# Nanobody design against an RNA polymerase sigma-70 region 2 domain

The target is an RNA polymerase sigma-70 region 2 domain-containing protein from the FCB group.

Target sequence, possibly a single domain of the protein: MDTVSRGVLLNLELHDAQLVSAVLAGDRSAYDVLRRRYKNLVYGVALSLIEGFDDAESAAQESFVQAYLTLDRLENPDRFGAWVNGICCNISRM

Starting nanobody, numbered sequentially along the chain: QVQLVESGGGLAQAGGSLRLSCAASGRTSDSYAMAWFRQPPGKEREFVAAGRWSRGRIYYADSVKGRFTISRDNAKNTVYLQMNSLKPEDTAVYYCAAFDVGRTDAGAVLTYWGQGTQVTVSS

Structure prediction before any mutation:
């Protein structure tokens, strides 16, 4: 991981656990923050995996929907970004 | 296996209302979350609304908040999308989806898609 990517990930990890807790407590607007924070990263993952198959934007949107619906299953709330990327990878293989 | 059939689409005027239905057949349970997606003409499929009633989770796309409502009947086998204050931009094929959320780890869940129902909103 290069220095710029590491700095971004560290800042996101400092805030993610609070946002995840807020979403689980019923604050839907906190999820919009998480979605905005990670949308470009997840879209990039979808683009790298989808080759003339499905639209990467559609896969990214579905990933965030599934993540929201199953957010209580996230084991480490500091790892939301990696978790939703994993969901995107699985959707892209389907 | 779950099979999904959408109905209730059709032609509406701007400012009007429609209610879409999604009937599930086969095995349905509280372990399923339901969603609506739509595909506007010449565009990619986009998220509209989702619900996991066993957890009290309801989520809407920004473009439909305050205008659309997702709900479920008591038998838990039909999901509705009430669409109010319709706009020409709401014109799309609307798809119902079911997510098997009853057993999930940290990855994606099995998703079932309906065939879609056309909604057309004229100005």

All structures and effects here come from comparing computer-predicted interfaces, and none is measured.

## CDR3 and CDR2 around the target's Leu69

Trial 1 combines F99Y and V101F in CDR3, and the pair outperforms the starting design in silico. Binder Phe99 lies against the target's Val65, Gln66 and Leu69. Tyrosine gives up Val65 but reaches Glu62, with which its hydroxyl can hydrogen-bond. Binder Val101 meets only the target's Thr70, whereas the larger Phe101 also covers Leu69 and makes a backbone hydrogen bond to Arg73. Further along the loop, binder Gly107 gains a backbone bond to the target's Asn90, Ala108 leaves that residue, and Val109 and Thr111 lose their bonds to Gln66. Either edit could account for the gain, and both are carried forward in the incumbent, the best design so far.

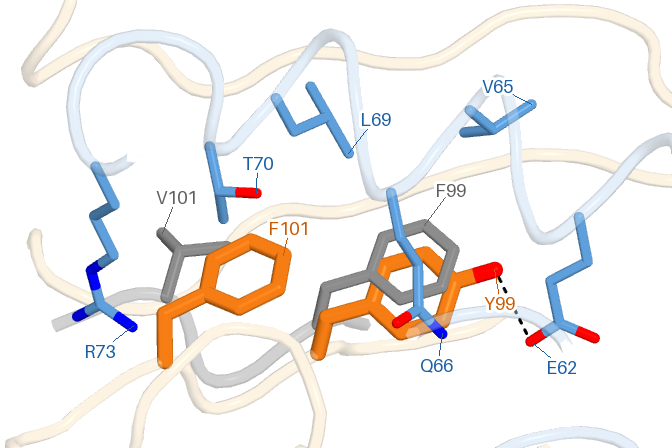
F99Y and V101F beside the target's Glu62, Gln66, Leu69, Thr70 and Arg73, with old side chains gray, new ones orange and target residues blue. Only one of the repeated predictions is pictured each time, with dashes for its possible hydrogen bonds; the description keeps to bonds found in a majority of the models.

Trial 2 makes R57I in CDR2, and the modelled interface improves. Binder Arg57 rests against the target's Tyr68, Leu69 and Asp72, with a salt bridge to Asp72 and a hydrogen bond to the Leu69 backbone. Isoleucine keeps only the contacts with Tyr68 and Leu69. A compact, nonpolar side chain probably suits that hydrophobic patch, and the salt bridge may be expendable because binder Arg52 and Arg55 also pair with Asp72. Ile57 joins the incumbent.

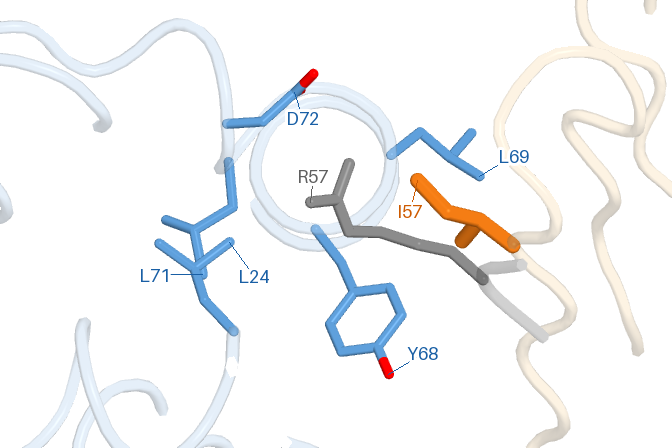
R57I with the target's Tyr68, Leu69 and Asp72.

## The tip and return of CDR3

With V109N, trial 3 outperforms the incumbent in silico. Binder Val109 only grazes the target's Gln66, and Asn109 only grazes Met94, so direct contacts explain little. The differences lie elsewhere: binder Gly102 and Thr104 gain backbone hydrogen bonds to the target's Arg73, and Asp105 gains one to Trp83. The backbone bonds from binder Ile58 to the target's Arg28, and from Gly107 to Asn90, disappear. Asparagine may favor a loop shape that fits the target better, and it is kept.

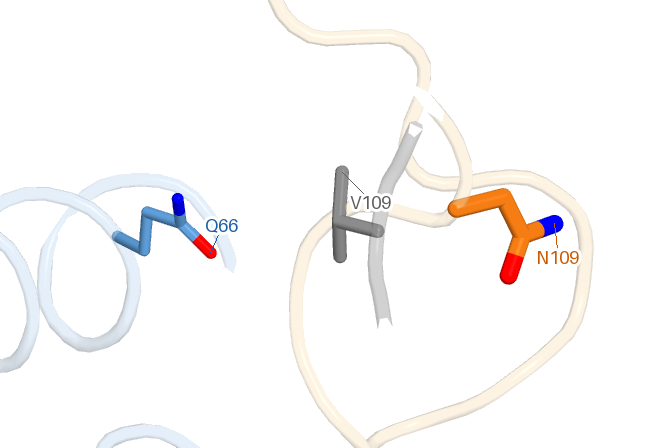
V109N near the target's Gln66.

Trial 4 tries R103L, and the modelled interface is essentially unchanged. Arginine and leucine at this binder position both make only marginal contact with the target's Arg73. Removing a positive charge near another might be expected to help, but the side chain seems too peripheral for that to matter. The incumbent retains Arg103.

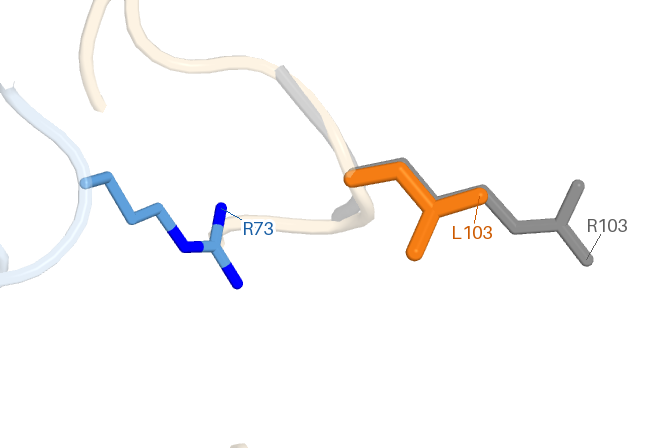
R103L next to the target's Arg73.

In trial 5, T111D underperforms by a wide margin in silico. Binder Thr111 sits at the fringe of the target's Glu62 and Gln66, and with aspartate the complex can no longer be modelled reliably. A negative charge near Glu62 is a plausible cause, showing how a residue that contributes little contact may still restrict what can replace it. Thr111 stays.

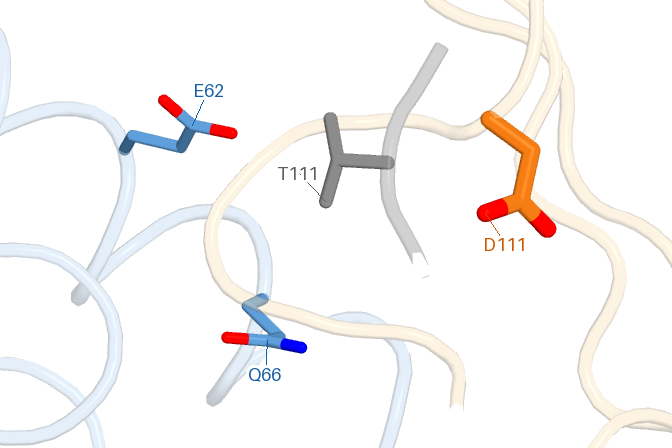
T111D with the target's Glu62 and Gln66.

## The central face and its flanking loops

Trial 6 pairs Y59E in CDR2 with F101W in CDR3, and the modelled interface deteriorates sharply. Binder Tyr59 spans the target's Tyr31, Val65 and Tyr68 and hydrogen-bonds to Arg35. Glutamate retains only Tyr68, while adding a salt bridge to Arg28. Binder Trp101 keeps the contacts with the target's Leu69 and Thr70 and the backbone bond to Arg73, but its bulk shifts from Gln66 toward Arg73. Binder Gly102 and Thr104 lose their bonds to that arginine. Lost aromatic coverage at 59 or crowding at 101 could be responsible, and neither edit is adopted.

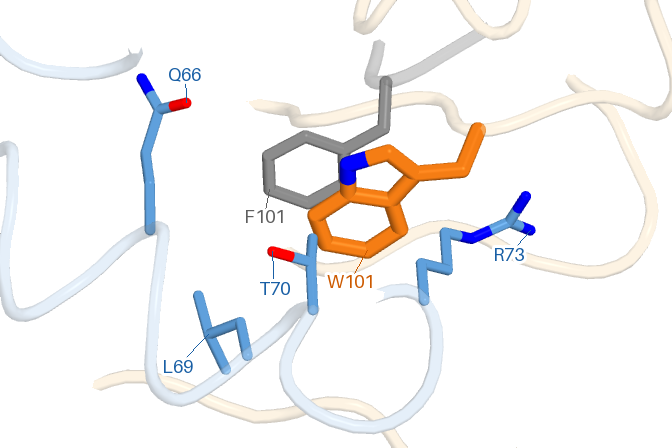
F101W among the target's Gln66, Leu69, Thr70 and Arg73.

F101P and R103Q come together in trial 7, which underperforms severely in silico. The variant has no dependable placement on the target. In the incumbent, binder Phe101 covers the target's Gln66, Leu69 and Thr70, and proline would both shrink that coverage and constrain a backbone that bonds to Arg73. Since binder position 103 accepts leucine, proline is the likelier cause, although this trial does not isolate it. Both edits are dropped.

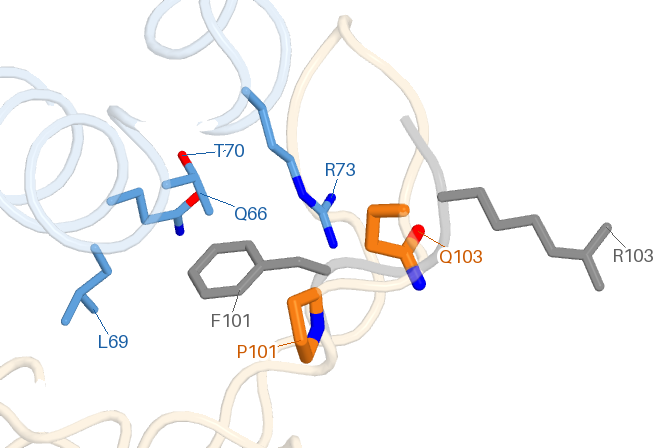
F101P and R103Q laid onto the earlier design's pose, with the target's Gln66, Leu69, Thr70 and Arg73.

Trial 8 introduces G51R in CDR2, and the modelled interface deteriorates greatly. Glycine and arginine at this position each just brush the target's Leu69. The losses appear in the binder's framework, where Phe37 leaves the target's Glu62 and Arg45 loses its backbone hydrogen bond to Ser58. A long side chain in place of glycine may distort the base of CDR2 or tilt the nanobody, though local contacts do not establish this. Gly51 is retained.

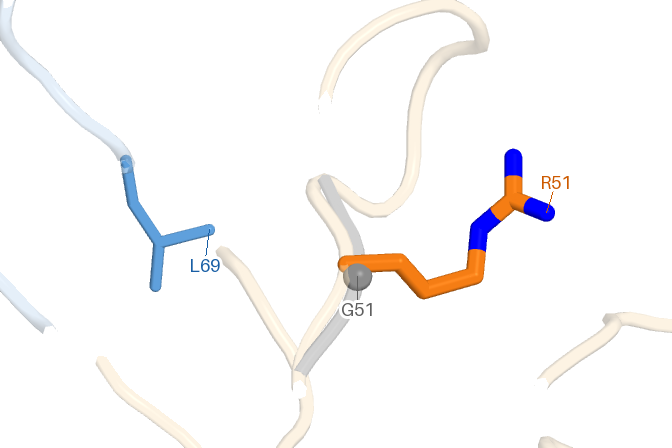
G51R near the target's Leu69.

Trial 9, with R103Y and G107R in CDR3, underperforms the incumbent in silico. Binder Tyr103 is as peripheral to the target's Arg73 as the arginine it replaces. Binder Gly107 lightly contacts the target's Gln66 and Ile87, while Arg107 lies against Trp83 and Gly86, and Asn109 gains a hydrogen bond to Gln66. However, binder Asp105, Ala106 and Ala108 lose their backbone bonds to the target's Trp83, Asn90 and Gln66, respectively. The new side-chain contacts seem to come at the expense of the loop's backbone fit. The incumbent stands.

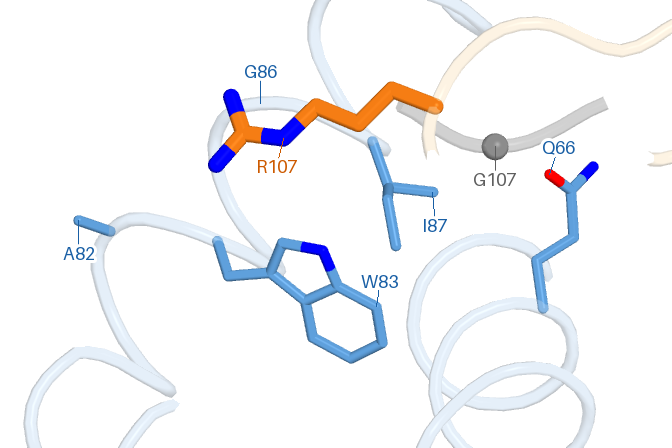
G107R with the target's Gln66, Trp83, Gly86 and Ile87.

Trial 10 makes F101N alone, and the modelled interface deteriorates drastically. No trustworthy arrangement of the complex emerges. Asparagine is small and polar, and probably cannot replace the nonpolar surface that binder Phe101 lays over the target's Leu69 and Thr70. The edit is discarded.

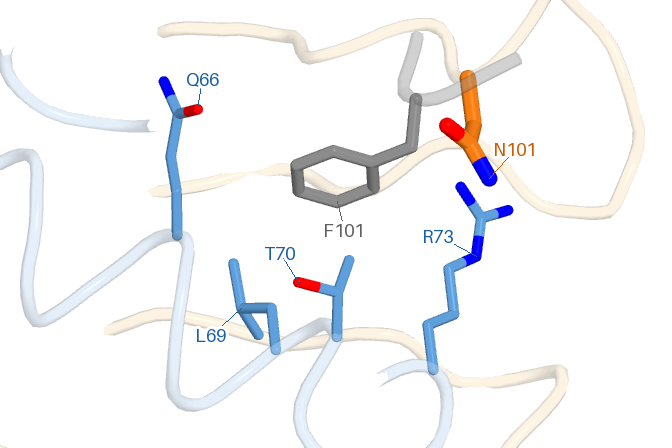
F101N overlaid on the earlier design's pose, with the target's Gln66, Leu69, Thr70 and Arg73.

In trial 11, G51E and Y99R together underperform heavily in silico. The prediction leaves the nanobody's position uncertain. Arginine at binder position 99 could in principle pair with the target's Glu62, but it removes the ring that also lies against Gln66 and Leu69. Glutamate adds bulk and charge at binder position 51, where arginine already fares badly. Either change might be enough to cause the loss, and neither is kept.

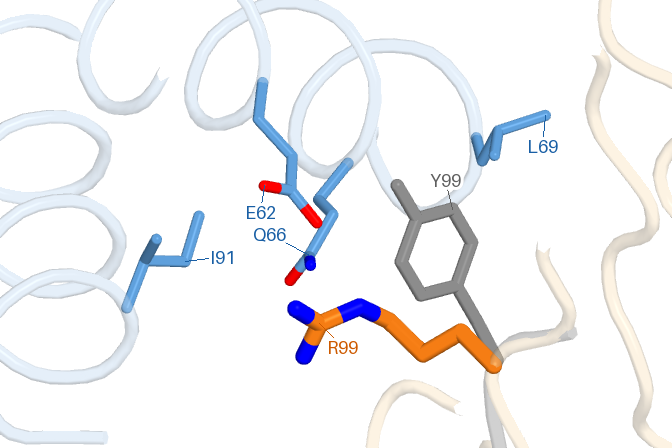
Y99R laid onto the earlier design's pose, with the target's Glu62, Gln66, Leu69 and Ile91.

Trial 12 joins A33T in CDR1 to D105I in CDR3, and the modelled interface deteriorates markedly. The complex is too uncertain to supply new contacts. In the incumbent, binder Ala33 sits at the edge of the target's Leu69, and Asp105 makes a backbone hydrogen bond to Trp83. Both replacements branch close to the backbone, which could crowd the first site or reshape the loop at the second. Their effects cannot be separated, and both are set aside.

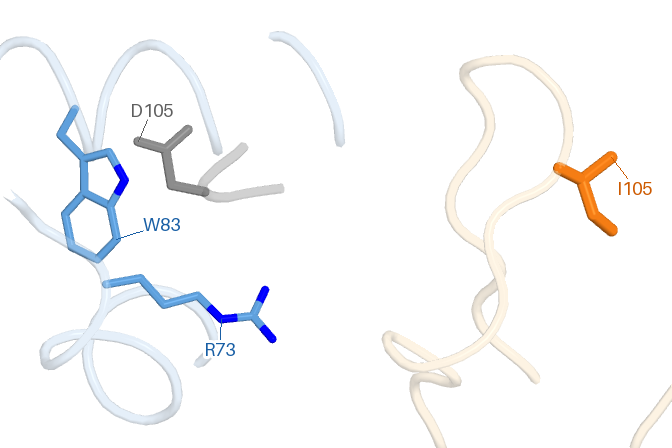
D105I overlaid on the earlier design's pose, with the target's Arg73 and Trp83.

## Side chains along the target's Glu62 to Arg73

Trial 13 makes R52K in CDR2 and performs about level with the incumbent in silico. Binder Arg52 lies against the target's Leu69, hydrogen-bonds to its backbone and forms a salt bridge with Asp72. Lysine loses these contacts while remaining near the like-charged Arg73, and binder Tyr59 slips off the target's Val65. The even result suggests that arginine's particular bonds are dispensable when a long, positive side chain remains. Arg52 stays in the incumbent.

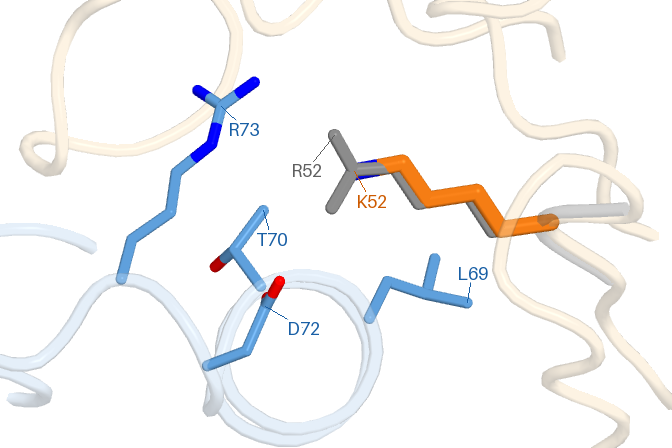
R52K with the target's Leu69, Thr70, Asp72 and Arg73.

With F101R in trial 14, the modelled interface deteriorates steeply. The variant finds no reliable docking position. Arginine has ample length, but it would put a charge over the target's Leu69 and Thr70 and close to the positive Arg73. Together with the asparagine result, this suggests that binder position 101 needs nonpolar character. Phe101 remains.

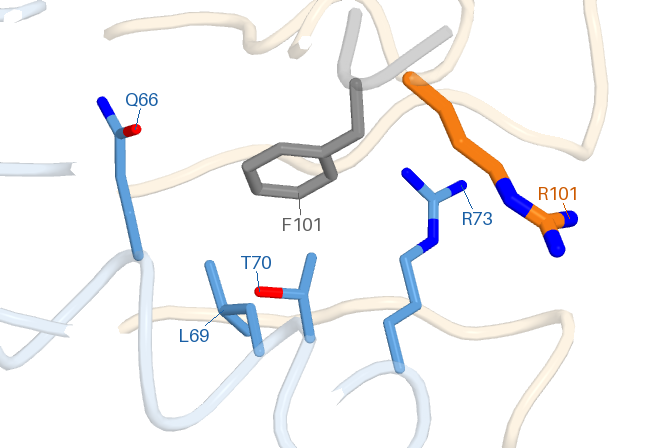
F101R laid onto the earlier design's pose, with the target's Gln66, Leu69, Thr70 and Arg73.

Trial 15 combines Y99H and G107S in CDR3 and underperforms substantially in silico. Its binding mode cannot be predicted with confidence. Histidine is shorter and more polar than binder Tyr99 and may fail to span the target's Glu62 to Leu69, while serine may restrict a turn that binder Gly107 allows. Blame cannot be assigned to either, and the incumbent is unchanged.

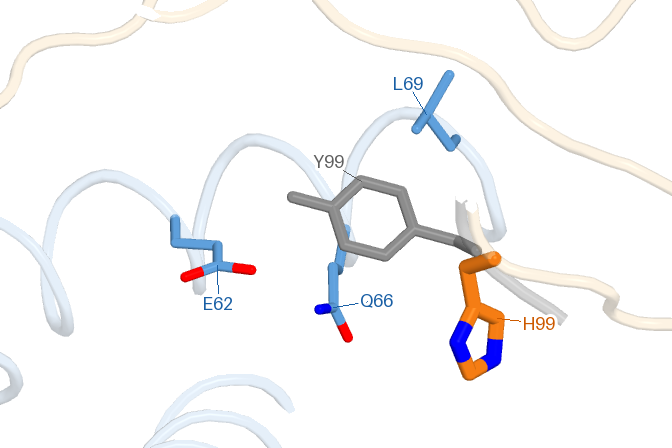
Y99H overlaid on the earlier design's pose, with the target's Glu62, Gln66 and Leu69.

Trial 16 makes R52I, and the modelled interface deteriorates profoundly. No credible complex results. Since lysine is tolerated at this binder position, the likely problem is the loss of positive charge near the target's Asp72, or a branched shape where a flexible chain fits. The same substitution that helps at binder position 57 is therefore rejected at 52.

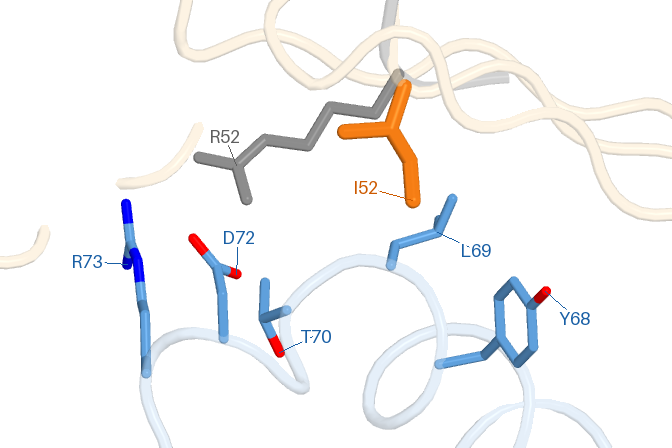
R52I laid onto the earlier design's pose, with the target's Tyr68, Leu69, Thr70, Asp72 and Arg73.

## What the target wants

The best design is the one from trial 3, carrying R57I, F99Y, V101F and V109N. It far outperforms the starting nanobody in silico, and its interface is predicted with confidence.

Final sequence: QVQLVESGGGLAQAGGSLRLSCAASGRTSDSYAMAWFRQPPGKEREFVAAGRWSRGIIYYADSVKGRFTISRDNAKNTVYLQMNSLKPEDTAVYYCAAYDFGRTDAGANLTYWGQGTQVTVSS

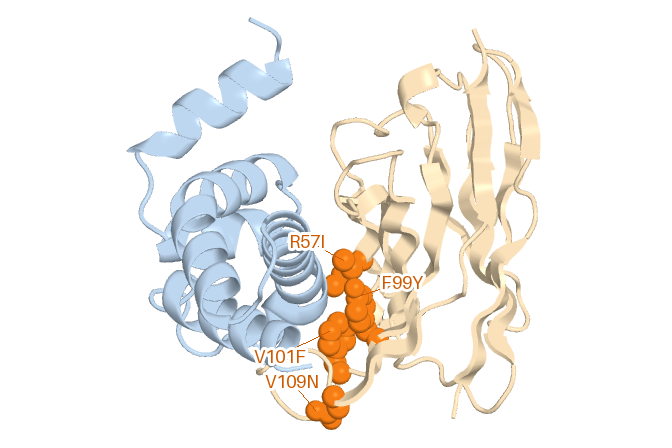
The whole final complex, with the target pale blue, the binder pale orange and side chains that differ from the start as orange spheres.

The predictions favor a binder that surrounds the target's Leu69 with nonpolar surface. Binder Phe101 covers Leu69 and Thr70, Ile57 covers Tyr68 and Leu69, and Tyr99 extends from Leu69 to a hydrogen bond with Glu62. Binder position 52 does best with a long, positive side chain near the target's Asp72, either arginine or lysine. Binder Tyr59 covers the target's Tyr31, Val65 and Tyr68, although its importance is not tested alone. Framework residues Phe37, Arg45 and Phe47 extend the interface along the target's Ser58 to Val65.

The models also favor a CDR3 with Asn109, whose backbone bonds to the target's Gln66, Arg73, Trp83 and Asn90. Binder position 103 appears to offer some freedom. They disfavor asparagine or arginine at 101, isoleucine at 52, aspartate at 111 and arginine in place of Gly51. Replacements of Tyr99 and Gly107 fare poorly only in combination with other edits, so the case for preserving those two is less certain.